An antibody Fv against a peptidase inhibitor family I36 protein

The starting design was an antibody Fv that sat on its target, a peptidase inhibitor family I36 protein from Actinomycetes, mainly through the heavy chain (HC), with the light chain (LC) lying against the target's N-terminus. Every structure and binding outcome described here was computed, not measured.

Target: MSAISARVRPLRVAVPLAASIGLLLSTGSGTAQADTTADPATACPFSRTLCLFDQPDYNGARFTAQSLNPPTGVCVDLVEHGWGGTRARSAVNNAPQTPVLFAGSDCTGSPLPLSGNGLNASFTFDAKSVIVH

Starting design: VH: DVQLQESGPSLVKPSQTLSLTCSVTGDSIEYQPASWIRKFPGNRLEYMGYVDFDDNTDYNPSLKSRISITRDTSKNQYYLDLNSVTTEDTATYYCANNFFRYWGQGTLVTVSA VL: DIVLTQSPATLSVTPGNSVSLSCRASQSVDSSLHWYQQKSHESPRLLIKAASTLVSGIPSRFSGSGSGTDFTLSINSVETEDFGMYFCQQDSSDPLTFGGGTKLEIK

Numbering is sequential along each chain; binder residues carry HC or LC, and unprefixed residues are the target's. HC Y31 lay across V100, F102, P111 and P113, while HC F99 covered A3, G73, V74, C75 and I131. The target loop from D106 to G109 made backbone hydrogen bonds with HC D27, HC Q32 and HC N98, and a salt bridge with HC R101. Each mutant was made from the best design so far, called the parent, and compared with it.

1. For HC R101→K, predicted binding moved in neither direction. Lysine kept both the packing and the salt bridge that arginine had made with D106, so either positive side chain seemed to serve. The parent was retained.

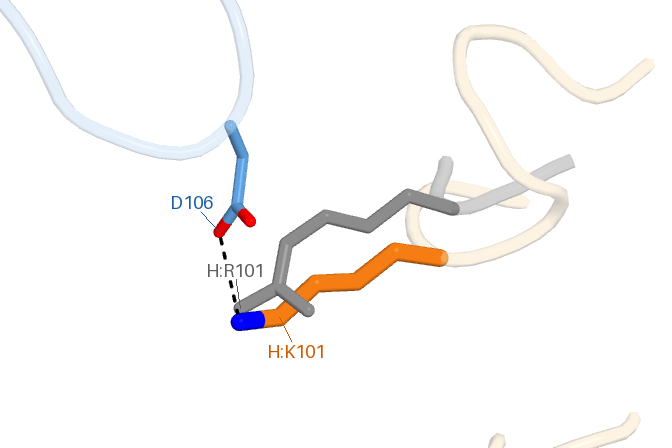
HC R101→K beside target D106, with the old side chain gray, the new one orange and the target blue. Throughout, dashed lines are the polar contacts of just the one model drawn; the description keeps to bonds found in a majority of the models.

2. The mutant bearing HC F99→Y and LC D91→S fell far short of the parent in predicted binding and was dropped. The phenylalanine in CDR-H3 had occupied a largely nonpolar patch, and the aspartate in CDR-L3 had touched S2. Burying a hydroxyl near V74 and I131 may be costly, but the mutant could not be placed reliably and neither swap was tested alone.

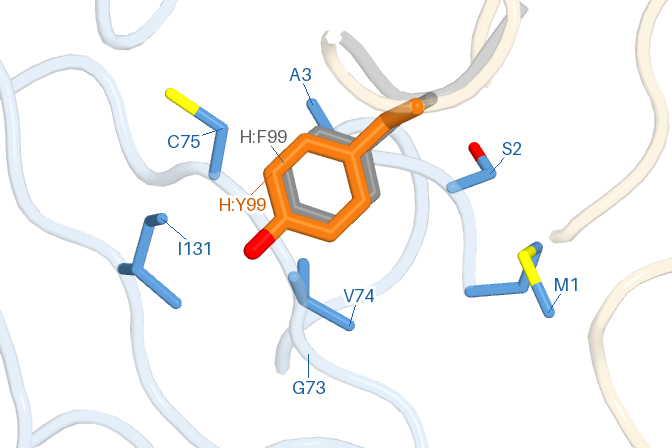
HC F99→Y with target residues including G73, V74, C75 and I131.

3. Given HC Y31→S and LC L96→I, the binder was expected to bind far worse, and the parent stayed. No dependable pose emerged. Serine could hardly cover the hydrophobic strand surface that the tyrosine ring had spanned, although altering the leucine that rested on M1 may also have contributed.

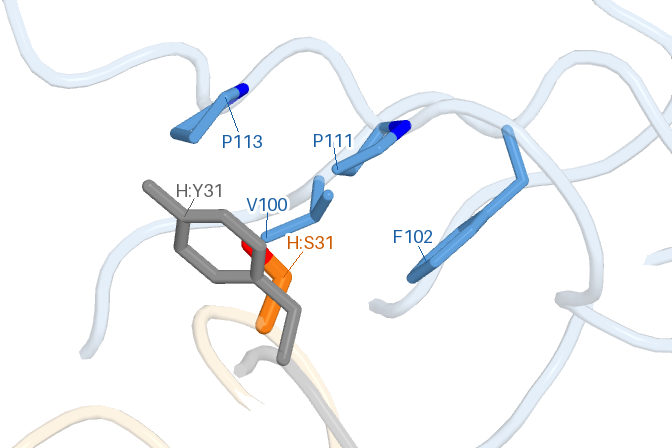
HC Y31→S with target V100, F102, P111 and P113.

4. Next came HC D52→G with LC D94→Y, modelled as binding about as tightly as the parent. Glycine gave up only a glancing touch on Q97 and H133. Where the LC aspartate had lacked a steady partner, tyrosine packed against T72 and hydrogen-bonded to it and to the M1 backbone. These additions brought no net benefit, and neither swap was kept.

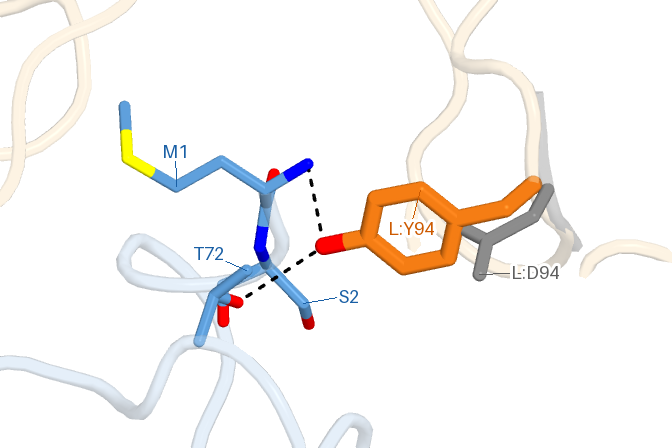
LC D94→Y with target M1, S2 and T72.

5. Introducing HC Q32→V increased predicted affinity, and this mutant became the parent. The CDR-H1 glutamine had hydrogen-bonded to the C107 backbone; valine instead leaned on F102, and in the shifted pose HC F100 reached I4. A compact nonpolar side chain probably suited the aromatic surface better than a flexible amide did.

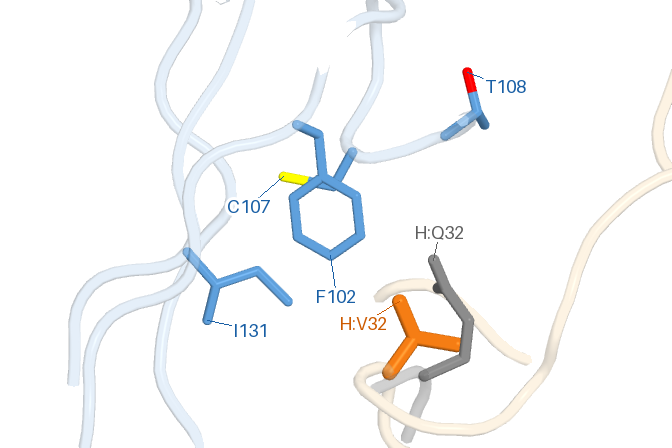
HC Q32→V with target F102, C107, T108 and I131.

6. After HC A34→S and LC S31→T, computed binding improved, and both swaps were carried forward. Neither position held a steady target contact before or after, so direct contacts did not explain the gain. The pose did move: HC Y50 gained a hydrogen bond to T72, HC F99 and LC L46 met M1, and HC D27 let go of T108 and G109.

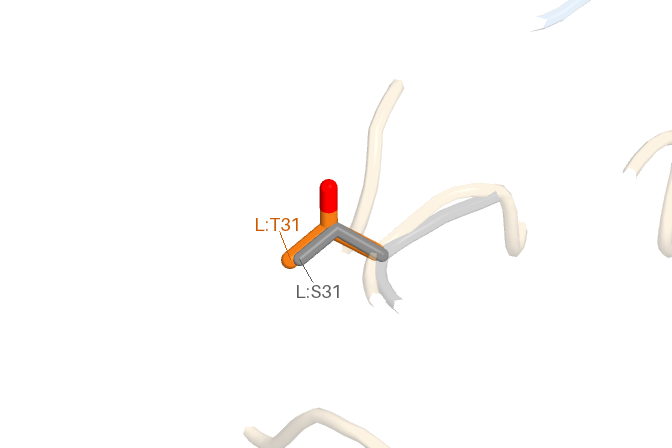
LC S31→T, with the old binder laid onto the new pose and no target residue near enough to draw.

7. For HC F100→Y, predicted binding stayed level, and the parent stood. This CDR-H3 phenylalanine had only grazed M1, and tyrosine found no lasting partner, while contacts with M1 and I4 were reshuffled elsewhere. A ring so little engaged presumably had room for a hydroxyl.

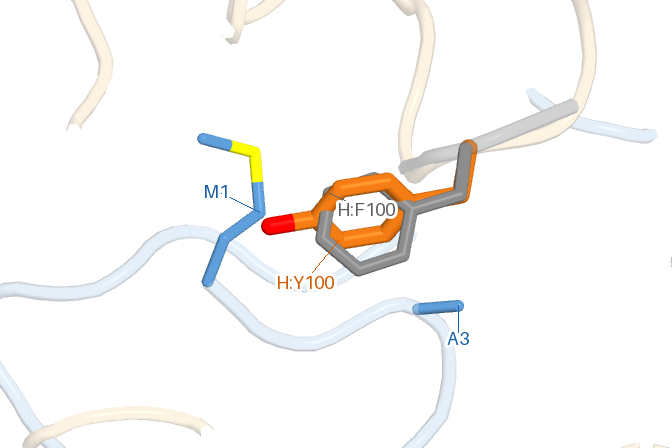
HC F100→Y with target M1 and A3.

8. The mutant bearing HC R101→K and LC K49→V greatly underperformed the parent in the prediction and was discarded. Both original residues had formed salt bridges with D106. The new HC lysine preserved its bridge, whereas the valine in the LC framework lost D106 and traded M1 for I4. Since HC R101→K had been tolerated earlier, losing the LC charge was the likelier cause, though that test had used a different parent.

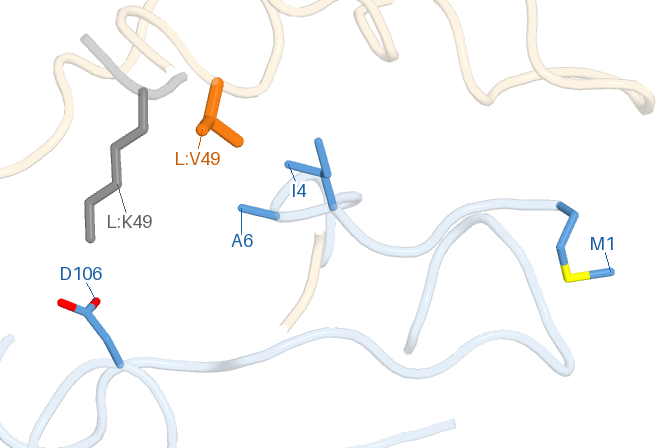
LC K49→V with target M1, I4, A6 and D106.

9. Given LC D94→L, the binder was expected to bind better, and it became the parent. The aspartate had by now acquired a hydrogen bond to N69; leucine exchanged it for packing against the helical P71 and T72. The proline ring and threonine methyl plausibly favored an aliphatic neighbor. As the pose adjusted, HC D27 regained the G109 backbone, HC Y102 met T108, and HC N56 hydrogen-bonded to Q97.

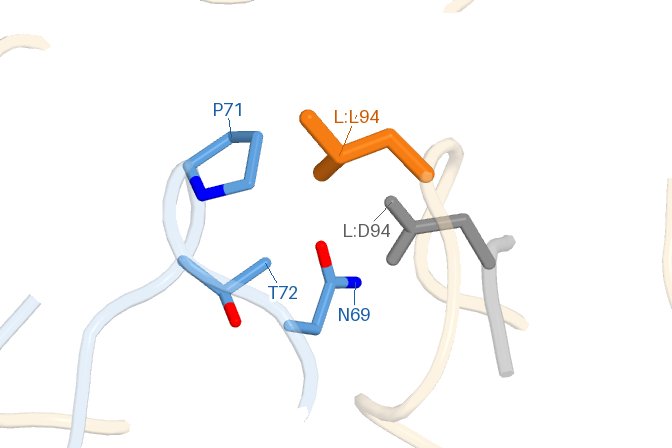
LC D94→L with target N69, P71 and T72.

10. The swap LC D30→K gave a binder modelled to be about as tight as the parent, and it was not kept. Neither side chain engaged the target steadily, which probably explained why reversing this CDR-L1 charge mattered so little.

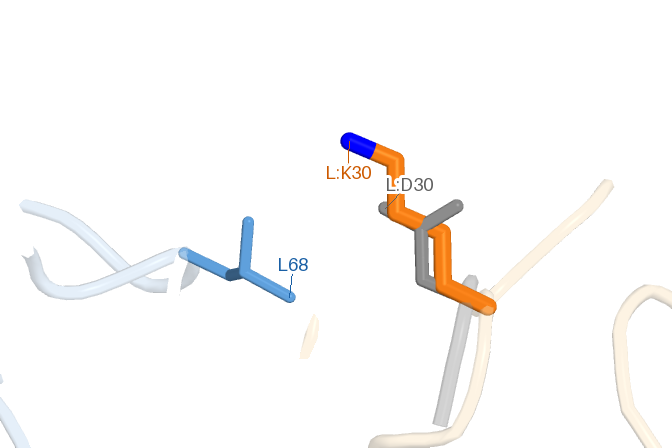
LC D30→K with target L68.

11. Introducing the reversion LC T31→S left predicted affinity essentially unchanged, so threonine stayed. It had merely brushed I4, and serine made no stable contact. This hinted that HC A34→S had mattered more in mutant 6, although that swap was never isolated.

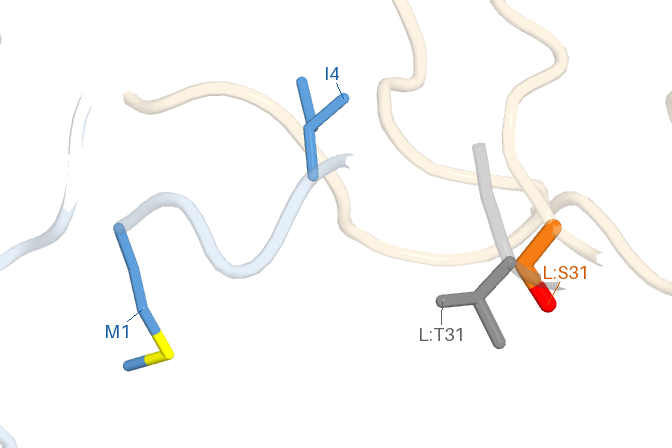
LC T31→S with target M1 and I4.

12. After HC V32→Q and HC N56→D, computed binding deteriorated sharply, and the parent was retained. Glutamine returned to the C107 backbone at the expense of packing on F102, while aspartate in CDR-H2 lost the asparagine's hydrogen bond to Q97. HC F53 also came off V100. Undoing the valine probably hurt, but the two swaps' shares could not be separated.

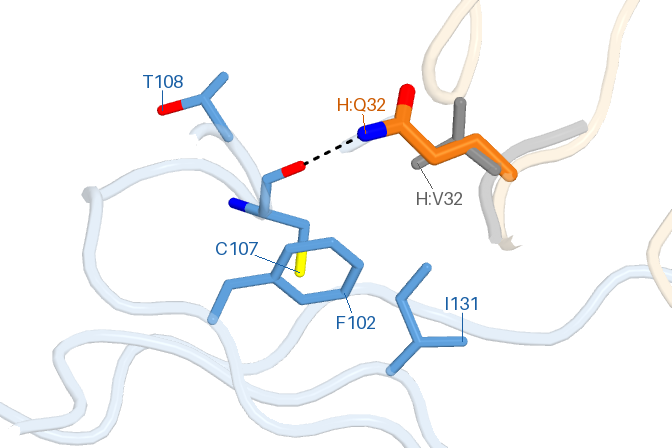
HC V32→Q with target F102, C107, T108 and I131.

13. For HC V32→Q with HC D52→G, predicted binding went down, and neither swap was kept. Glutamine again exchanged F102 for the C107 backbone, and glycine removed the hydrogen bond that aspartate now made to H133. Nearby, HC Y31 lost F102 and HC N98 lost its bond to C107. The result fitted a preference for valine, without excluding a cost from glycine.

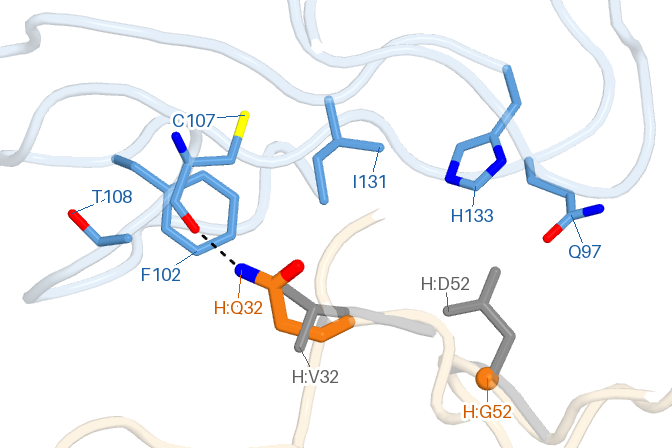
HC V32→Q and HC D52→G with target residues including Q97, F102, C107 and H133.

14. The mutant bearing HC Y31→R and LC D30→K was predicted to bind far worse than the parent and was dropped. It yielded no trustworthy pose. Because the LC swap alone had been neutral in this parent, suspicion fell on arginine, a charged and flexible replacement for the ring lying on V100, F102, P111 and P113.

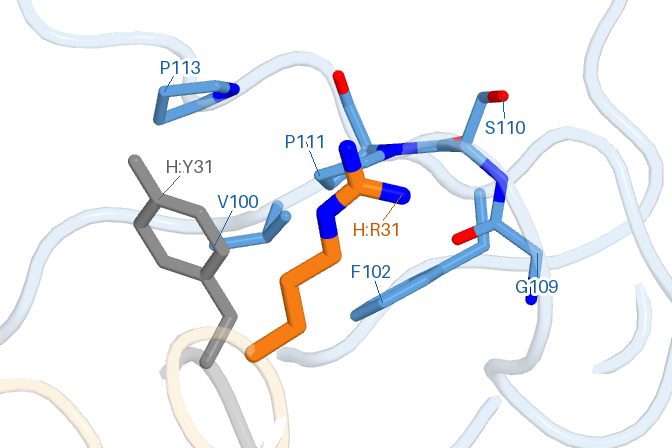
HC Y31→R, laid onto the parent's pose, with target residues including V100, F102, P111 and P113.

The best design was mutant 9, carrying HC Q32→V, HC A34→S, LC S31→T and LC D94→L. It was predicted to bind far better than the start, with a confidently modelled interface.

Final design: VH: DVQLQESGPSLVKPSQTLSLTCSVTGDSIEYVPSSWIRKFPGNRLEYMGYVDFDDNTDYNPSLKSRISITRDTSKNQYYLDLNSVTTEDTATYYCANNFFRYWGQGTLVTVSA VL: DIVLTQSPATLSVTPGNSVSLSCRASQSVDTSLHWYQQKSHESPRLLIKAASTLVSGIPSRFSGSGSGTDFTLSINSVETEDFGMYFCQQDSSLPLTFGGGTKLEIK

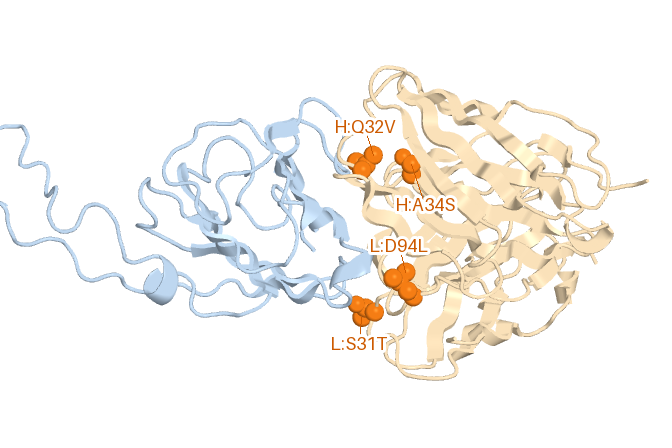
The whole final complex, with the target pale blue, the binder pale orange and side chains that differ from the start as orange spheres.

Overall, the predictions favored nonpolar cover for the target's hydrophobic surfaces: an aromatic ring at HC 31 across V100, F102, P111 and P113, valine at HC 32 against F102, phenylalanine at HC 99 near V74 and I131, and leucine at LC 94 on P71 and T72. Around these they favored positive side chains at HC 101 and LC 49 facing D106, with hydrogen bonds from HC N98 and HC D27 to that loop's backbone, HC N56 to Q97 and HC D52 to H133. They argued against glutamine at HC 32 and, on the evidence of paired swaps, against a small or charged residue at HC 31, a hydroxyl on HC F99, an acid at HC 56 or loss of the charge on LC K49.